Student: The site on this target is awkward. Arginines and a few acids sit right beside phenylalanine, tyrosine, methionine and small, oily alanine patches. A binder has to bury grease there without stranding charge. The target is a nucleoside phosphorylase domain-containing protein, and the binder is a nanobody.
Target sequence: MQDEFTTPVMSSAARRFTEADDLEQFAPDIDMDLDPGIRRYVLIFRRAGIETIESCEGGPGHSFPEPTIRFAGNSGEGYRAASVAMTYGLPVLAIRRVWDFVDGELAGPWWEIVFRTKEPFIAAIE
Starting nanobody: QVQLVESGGGSVQAGGSLRLSCAASGSISSINEMGWYRQAPGKQRELVAAIASNGFPYYADFVKGRFTISRDNAKNTVYLQMNSLKPEDTAVYYCKAFKIINPYNFEYYEYWGQGTQVTVSS

Predicted complex (target, then binder):
């Protein structure tokens, strides 16, 4: 009997990075409303211990035009996030330090990492 | 293609130690993460520990502090040192390697070992 954890040699056509059970171990309380196209990126960062504070898959009607994650931390956290993103082949476009202006007052800084593409939607495997 | 060969499983008394090894053959310079998963009868397979190519380890909450994962790049081998073993650690332990093929269309390979039995007697 085959299950979803059987070890086929998935040939060159494998199209899943769907270790959802592995990633879900690290983020059960924060993922209720994550956009589908950014969710895996967010979980990869949180598995690595990065405190994500805002995320968006981008596009019309979204807070950011591109897929974006904001996270807290000092300058070292930005380097760590870049290292994590490169380790897992995430399609990073940019990483930057940002401040917001909220009710006339400066807020931040935050780290902001921007991706070239969101993750394509993949239906849950039944 | 990557092949994984596990060793180091066996039987031990509670409180004892075992060291699992997973040797990768083929080209491993492109392996992004290697790790250990376990499956007890009637349970789902679960992460035990993983180590990324940048050296960063990940541990499941239930094993943190008792188990240590490490990577020997010269031997293309990943180790799981298991200390203070408990009967509930009894399971088949599988080595997994994760390799990115094309990040832009999210193509990935997973490679799994055949598994090694760990039995902890009370």
């Amino acid at each position: 009997m085959q299950d979803e954890f059987t070890t086929p040699v998935m040939s060159s056509a494998a199209r899943r990075f769907t270790e959802a059970d592995d990633l879900e171990q690290f983020a059960p309380d924060i993922d209720m409303d994550l956009d589908p196209g950014i969710r895996r990126y967010v979980l990869i960062f949180r598995r690595a211990g990065i405190e994500t504070i805002e995320s968006c898959e981008g596009g019309p009607g979204h807070s950011f035009p591109e897929p974006t994650i904001r996270f807290a931390g000092n300058s070292g956290e930005g380097y760590r996030a870049a290292s994590v993103a490169m380790t897992y082949g995430l399609p990073v476009l940019a990483i930057r330090r940002v401040w917001d202006f909220v009710d006339g007052e400066l807020a931040g800084p935050w780290w902001e990492i921007v991706f070239r593409t969101k993750e394509p939607f993949i239906a849950a495997i039944e | 293609q990557v092949q994984l060969v596990e060793s180091g499983g066996g039987s031990v008394q509670a409180g004892g130690s075992l060291r699992l090894s997973c040797a990768a053959s083929g080209s491993i310079s492109s392996i992004n993460e290697m790790g250990w998963y376990r499956q007890a009868p009637g349970k789902q397979r679960e992460l035990v520990a993983a180590i990324a190519s940048n050296g960063f380890p990940y541990y499941a909450d239930f094993v943190k502090g008792r188990f240590t994962i490490s990577r020997d790049n010269a031997k293309n081998t990943v180790y799981l040192q298991m200390n203070s073993l408990k009967p509930e650690d009894t399971a088949v332990y599988y080595c997994k390697a994760f390799k990115i093929i094309n990040p832009y269309n999210f193509e990935y390979y997973e490679y799994w070992g055949q598994g090694t039995q760990v039995t902890v007697s009370s």

Tutor: Residue numbers count straight along each chain, not by an antibody scheme. Poses and rankings alike come from a structure prediction model, and no experiment has checked them. The starting nanobody is our first template, and each candidate is compared with the current one.

Student: The first candidate carries Glu33→Gln in CDR1 and Tyr108→Asp in CDR3. How does it do?

Tutor: It is a poorer predicted binder, so the template stays. In the template, binder Glu33 forms a salt bridge with target Arg47 and hydrogen-bonds to target Tyr88, while Tyr108 rests against target Phe17. The candidate has no reliable pose, so its new contacts are unknown. A likely reason is that neutral Gln cannot keep the salt bridge and Asp offers no aromatic surface.

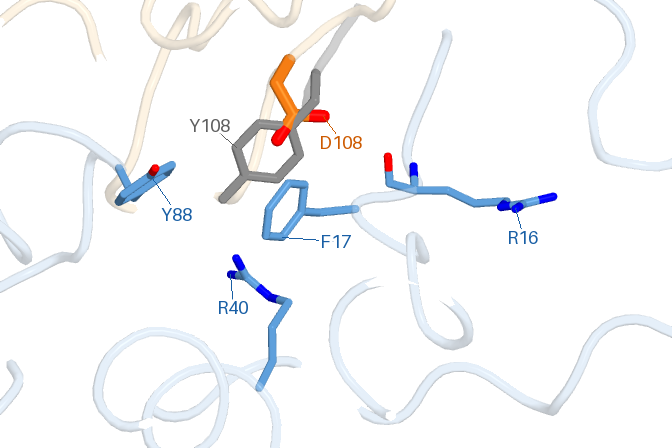
Tyr108→Asp laid onto the earlier design's pose, with the old side chain in gray, the new one in orange and target residues including Arg16, Phe17 and Tyr88 in blue. Only one of the repeated predictions is pictured each time, with dashes for its possible hydrogen bonds; some don't hold up in repeat predictions, and the text doesn't count them.

Student: Next, Tyr58→Met in CDR2 with Tyr109→Ile in CDR3?

Tutor: This candidate is superior by the score and becomes the template. Met58 still covers target Arg47 and Ala48, as Tyr58 did. Ile109 loses Tyr109's contacts with Met10 and Ala14, while the unchanged binder Phe56 now reaches target Arg80. Perhaps Met's flexible, oily chain suits the spot, but the pair was tested together and the contacts don't settle which mutation helps.

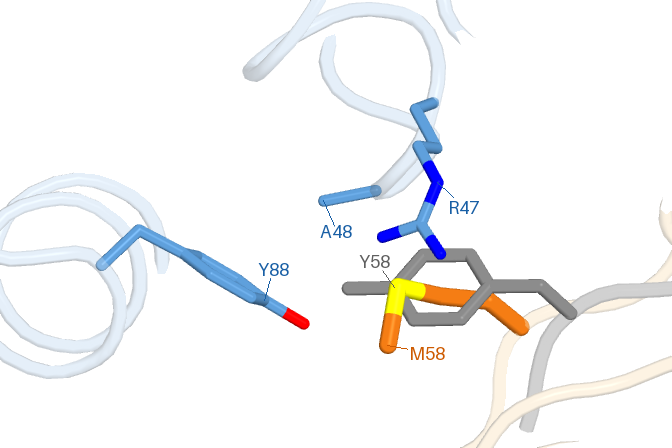
Tyr58→Met beside target residues Arg47, Ala48 and Tyr88.

Student: What about Ser53→Gln in CDR2 and Tyr111→Phe in CDR3?

Tutor: It is predicted to bind about as well as the template, which is kept. Ser53 only grazes target Thr87, and Gln53 holds no lasting contact. Residue 111 has none before or after. Neither position seems to carry much of the interface, which would explain the level result.

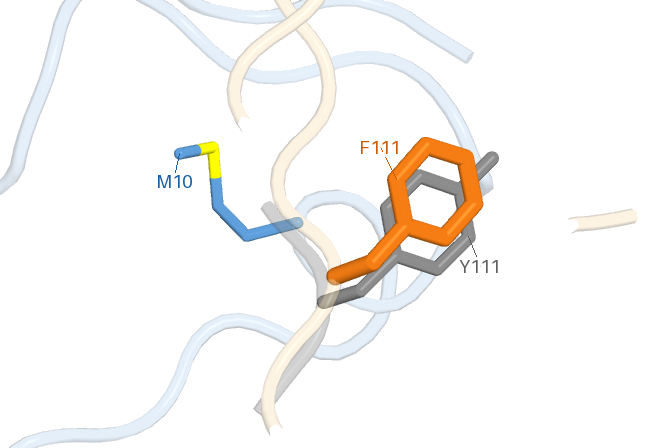
Tyr111→Phe, with target residue Met10.

Student: Then Ile100→Thr and Tyr108→Ser, both in CDR3?

Tutor: That is a far poorer predicted binder, and the template stands. Ile100 lies against target Tyr88, and in this template Tyr108 covers target Arg15 and Arg16. The candidate's pose can't be trusted. Both replacements are smaller and more weakly oily, so lost packing is the probable cause, though the two can't be separated.

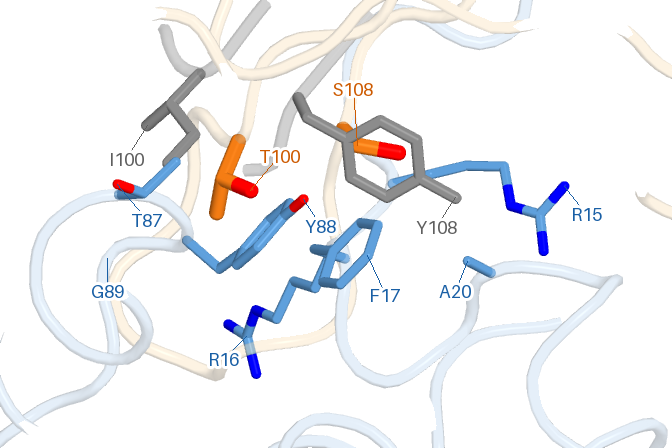
Ile100→Thr and Tyr108→Ser laid onto the earlier design's pose, near target residues Arg15, Arg16, Phe17 and Tyr88.

Student: Asn105→Met and Phe106→His, again in CDR3?

Tutor: This one is predicted to bind more weakly, and it is set aside. Phe106 touches target Arg16, Gly89 and Pro91. His106 instead hydrogen-bonds to target Glu119 and sits against Glu119 and Ile122 as the whole pose shifts, and binder Ala52 picks up Thr87. Asn105's faint touch on Arg16 disappears. The new polar contact apparently doesn't repay the oily ones given up.

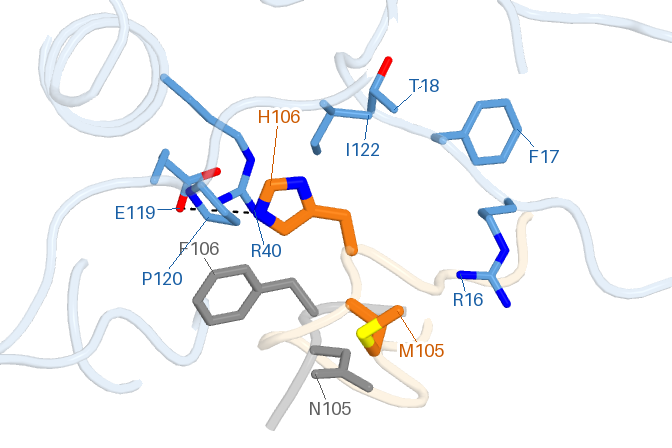
Asn105→Met and Phe106→His near target residues Arg16, Phe17, Glu119 and Ile122.

Student: Met58→Phe in CDR2, together with Asn105→Asp in CDR3?

Tutor: By the score it is inferior, so Met58 and Asn105 remain. Met58 covers target Arg47 and Ala48, and Asn105 lightly meets Arg16. No dependable pose emerges for the candidate. An acid near Arg16 might look favorable on charge alone, so the contacts don't explain the drop.

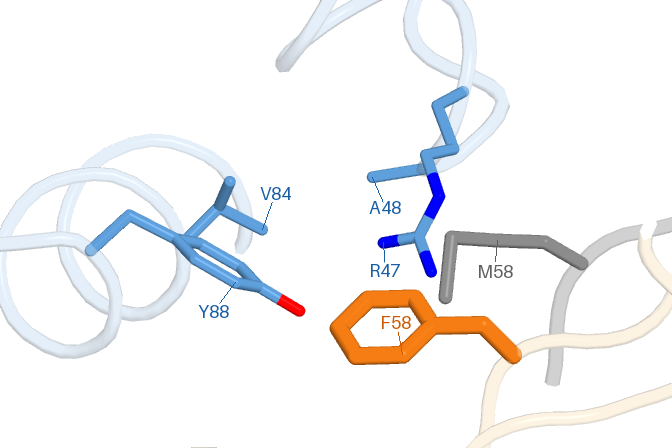
Met58→Phe beside target residues Arg47, Ala48, Val84 and Tyr88.

Student: Now Asn32→His in CDR1 and Pro103→Thr in CDR3?

Tutor: The candidate is predicted to bind much more weakly, and the template is unchanged. The side chain of Asn32 hydrogen-bonds to the backbone of target Thr87, whereas Pro103 makes only slight contact with target Gly89. With no trustworthy pose, the fate of that hydrogen bond is unknown. His is bulkier than Asn and may not fit in its place, but Pro103→Thr could also be responsible.

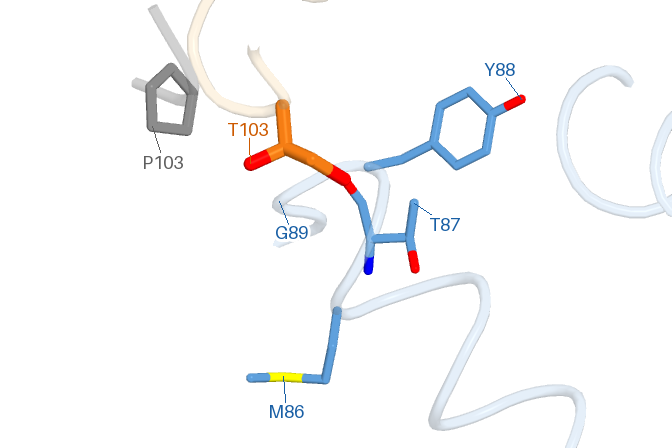
Pro103→Thr near target residues Met86, Thr87, Tyr88 and Gly89.

Student: Pro103→Val with Asn105→Lys?

Tutor: Again a far poorer predicted binder, and again the template holds. Pro103 and Asn105 have only light contacts, with target Gly89 and Arg16 respectively, and the candidate's own contacts can't be read. Lys105 would bring positive charge toward positive Arg16, a plausible source of repulsion. Still, either mutation could be at fault.

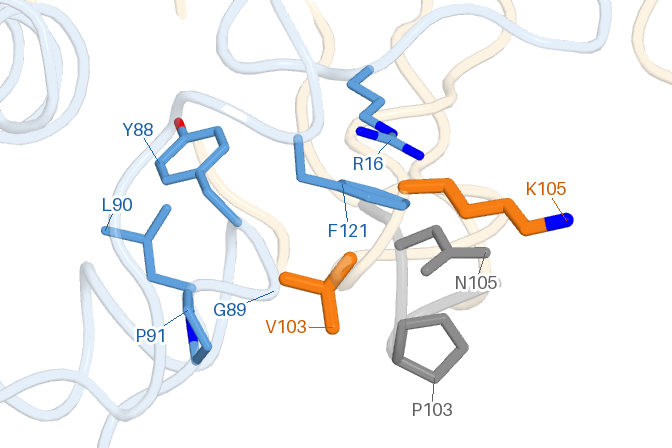
Pro103→Val and Asn105→Lys laid onto the earlier design's pose, near target residues Arg16, Tyr88, Gly89 and Pro91.

Student: Phe98→Ser and Tyr108→Leu in CDR3?

Tutor: It is inferior by the score, and by a wide margin, so both aromatics stay. Phe98 sits against target Phe17 and Tyr88, and Tyr108 against Arg15 and Arg16. The model can't place the candidate confidently. Ser is small and polar where Phe98 meets aromatic residues, and Leu lacks the flat ring that can lie against arginine, so both losses may matter.

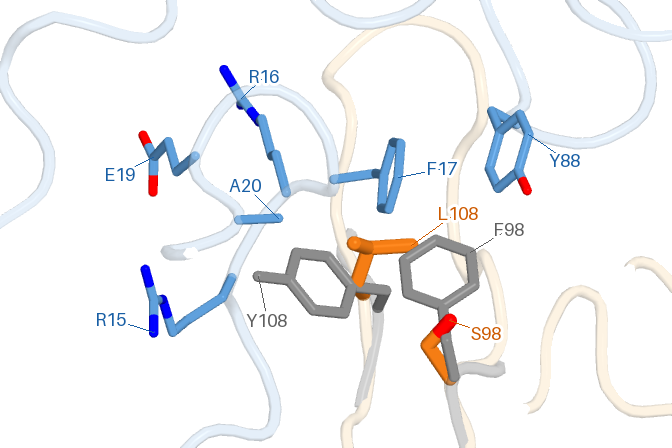
Phe98→Ser and Tyr108→Leu laid onto the earlier design's pose, near target residues Arg15, Arg16, Phe17 and Tyr88.

Student: Asn54→Gly in CDR2 and Phe98→Arg in CDR3?

Tutor: This candidate is predicted to bind far more weakly, leaving the template in place. Asn54 hydrogen-bonds to target Ser83, which Gly has no side chain to do. Phe98 meets Phe17 and Tyr88, where Arg would bring charge to an oily contact. Either change could hurt, and the pose is too uncertain to show which does.

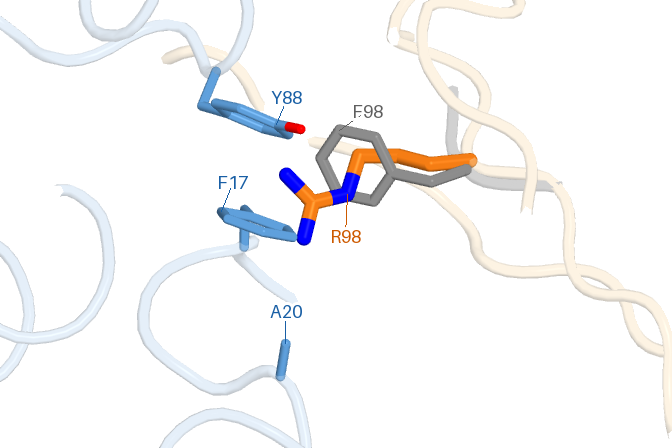
Phe98→Arg laid onto the earlier design's pose, near target residues Phe17, Ala20 and Tyr88.

Student: Ile109→Phe and Glu110→Arg?

Tutor: A much poorer predicted binder, so neither mutation is kept. In the template, neither Ile109 nor Glu110 has a lasting contact with the target, and the candidate yields no pose worth reading. The contacts therefore don't explain the size of this fall.

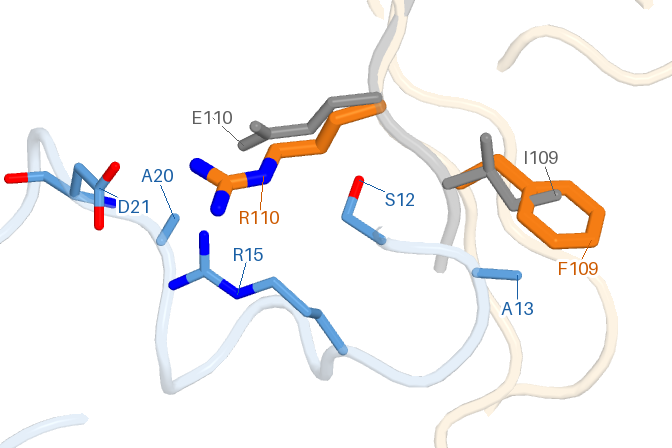
Ile109→Phe and Glu110→Arg laid onto the earlier design's pose, near target residues Ser12, Ala13, Arg15 and Ala20.

Student: Phe56→Trp in CDR2 with Phe98→Gln in CDR3?

Tutor: By the score it is far inferior, and the template survives. Phe56 rests on target Ala48 and Arg80, and Phe98 on Phe17 and Tyr88. No firm pose comes back. Gln98 is polar in an oily setting, as Ser and Arg were, so it is a reasonable suspect, while the effect of the larger Trp56 stays hidden behind it.

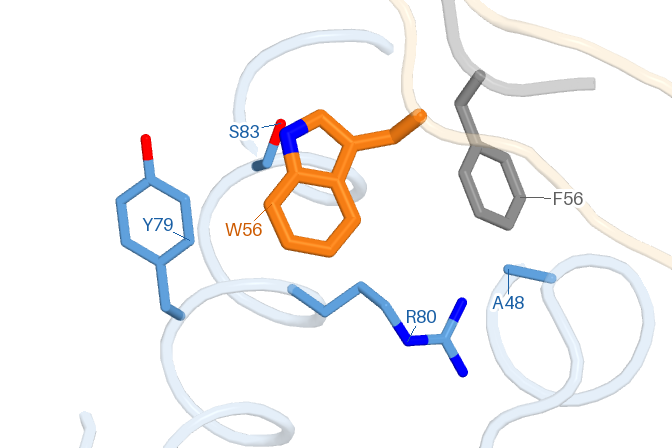
Phe56→Trp near target residues Ala48, Tyr79, Arg80 and Ser83.

Student: Glu33→Val in CDR1 and Ala52→Tyr in CDR2?

Tutor: It is predicted to bind much more weakly, and Glu33 and Ala52 stay. Glu33 pairs with target Arg47 and hydrogen-bonds to Tyr88, while Ala52 has only marginal contact with Thr87 and Tyr88. The new pose is unreliable. Val can form neither a salt bridge nor a side-chain hydrogen bond, which probably leaves Arg47 without its partner, though bulky Tyr52 may add to the harm.

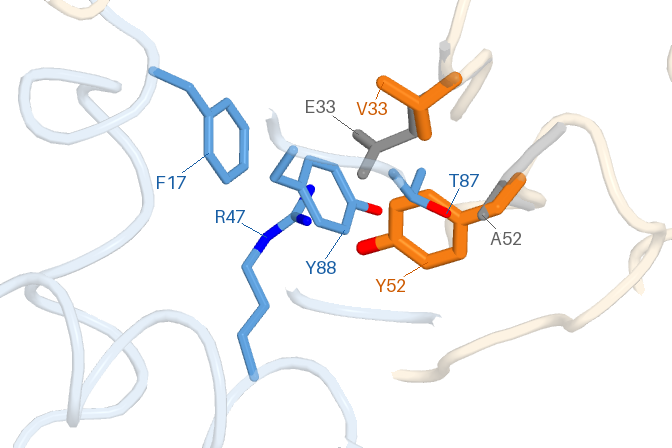
Glu33→Val and Ala52→Tyr laid onto the earlier design's pose, near target residues Phe17, Arg47, Thr87 and Tyr88.

Student: Asn54→Phe in CDR2 and Tyr108→Phe in CDR3?

Tutor: This is a better predicted binder and becomes the template. Phe54 gives up the hydrogen bond to target Ser83 but lies over Ser83, Val84 and Thr87. Phe108 covers Arg15, Arg16 and Phe17, with a backbone-to-backbone hydrogen bond to Arg15. As the pose shifts, binder Tyr37 hydrogen-bonds to Arg47, Glu107 meets Ala14 and Glu110 forms a salt bridge with Arg15. Greater oily contact plausibly helps, but the credit can't be divided.

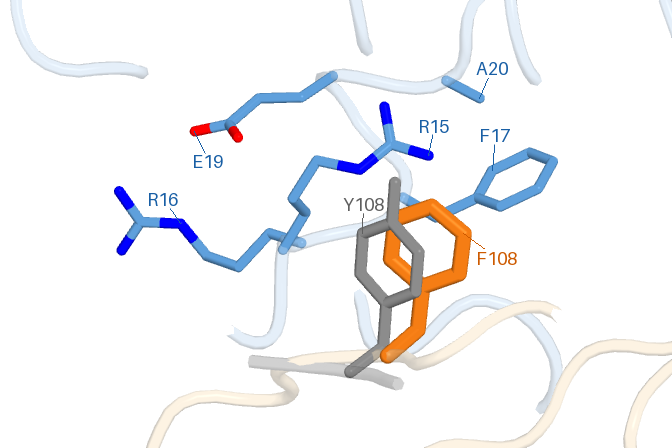
Tyr108→Phe near target residues Arg15, Arg16, Phe17, Glu19 and Ala20.

Student: On that template, Met58→Phe and Glu107→Asp?

Tutor: The candidate is far inferior by the score, so Met58 and Glu107 are retained. Met58 sits on target Arg47 and Ala48, and Glu107 on Ala14. The resulting pose can't be relied on. Asp keeps Glu's charge but is shorter, so it may reach Ala14 less well. Met58→Phe has now accompanied two losses, never alone.

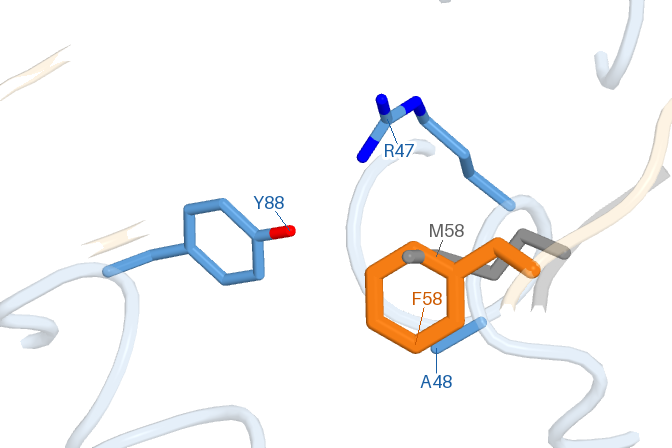
Met58→Phe beside target residues Arg47, Ala48 and Tyr88.

Student: Phe56→Gln in CDR2 and Phe108→Glu in CDR3?

Tutor: It is a far poorer predicted binder, and both phenylalanines remain. Phe56 lies on target Arg80, and Phe108 on Arg15, Arg16 and Phe17. The candidate has no credible pose. Glu108 might seem a match for the arginines, yet like Asp before it, it lacks an aromatic ring; that loss, or the loss of Phe56, may outweigh any gain in charge pairing.

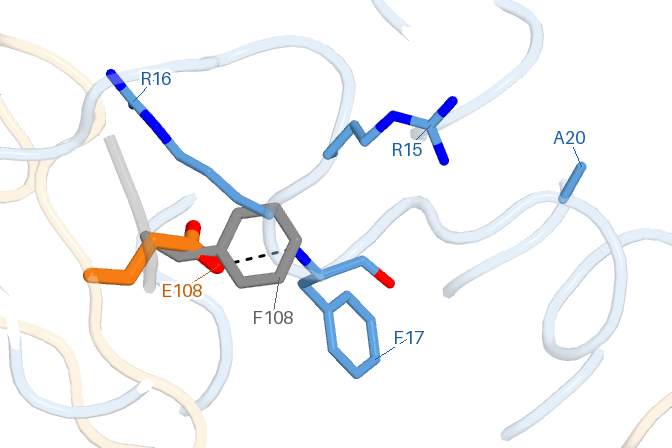
Phe108→Glu near target residues Arg15, Arg16, Phe17 and Ala20.

Student: And Phe98→Leu with Phe108→Tyr, both in CDR3?

Tutor: This candidate is predicted to bind more tightly and replaces the template. Leu98 keeps contact with target Phe17 but loses Tyr88. Tyr108 retains Phe108's contacts and backbone hydrogen bond, and adds another hydrogen bond to Arg15. Ile109 now meets Ser12 as the pose shifts. Tyr's hydroxyl, which Phe lacks, may account for some of the gain, though Leu98 could contribute too.

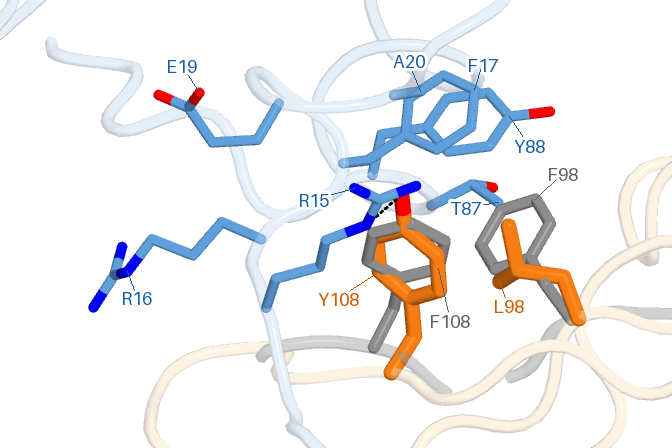
Phe98→Leu and Phe108→Tyr near target residues Arg15, Arg16, Phe17, Thr87 and Tyr88.

Student: Which design is best overall, and how does it differ from the start?

Tutor: That last candidate is the best, and by the score it is far superior to the starting nanobody. It differs by Asn54→Phe, Tyr58→Met, Phe98→Leu and Tyr109→Ile; residue 108 is Tyr again. Its modelled interface earns only moderate confidence.
Final sequence: QVQLVESGGGSVQAGGSLRLSCAASGSISSINEMGWYRQAPGKQRELVAAIASFGFPMYADFVKGRFTISRDNAKNTVYLQMNSLKPEDTAVYYCKALKIINPYNFEYIEYWGQGTQVTVSS

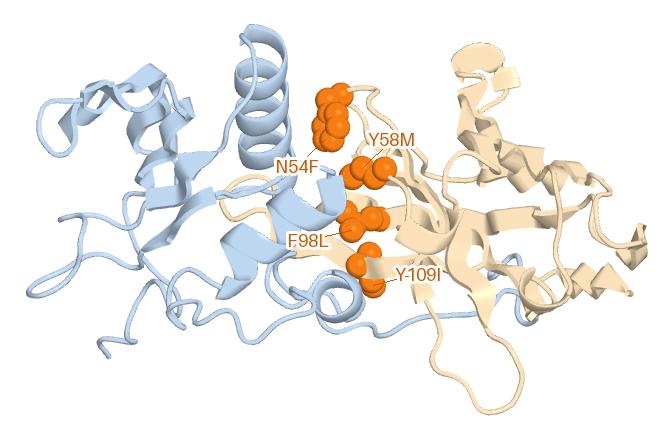
The whole final complex, with the target in pale blue, the binder in pale orange and the side chains that differ from the start as orange spheres.

Student: So what does this target want from a binder?

Tutor: The predictions favor an acid at binder position 33, facing target Arg47 and Tyr88; both neutral replacements, Gln and Val, came with losses. CDR2 does best with oily side chains: Phe54 over Ser83, Val84 and Thr87, Phe56 by Tyr79 and Arg80, and Met58 on Ala48.

In CDR3, position 98 favors an oily residue against target Phe17. Leu and Phe both appear in successful templates, while Ser, Arg and Gln all accompany large drops. Position 108 favors an aromatic beside Arg15, Arg16 and Phe17, with Tyr able to add a hydrogen bond; Asp, Ser, Leu and Glu all fare worse. Glu110 supplies charge for Arg15 in the final pose.

Asn32 and Pro103 are also safer left alone, though their changes were never tested singly. The main things to avoid are losing the acid at 33, putting polar groups at 98, and trading the aromatic at 108 for a bare charge. Because every candidate carried two mutations, these are patterns to test one at a time, not settled rules.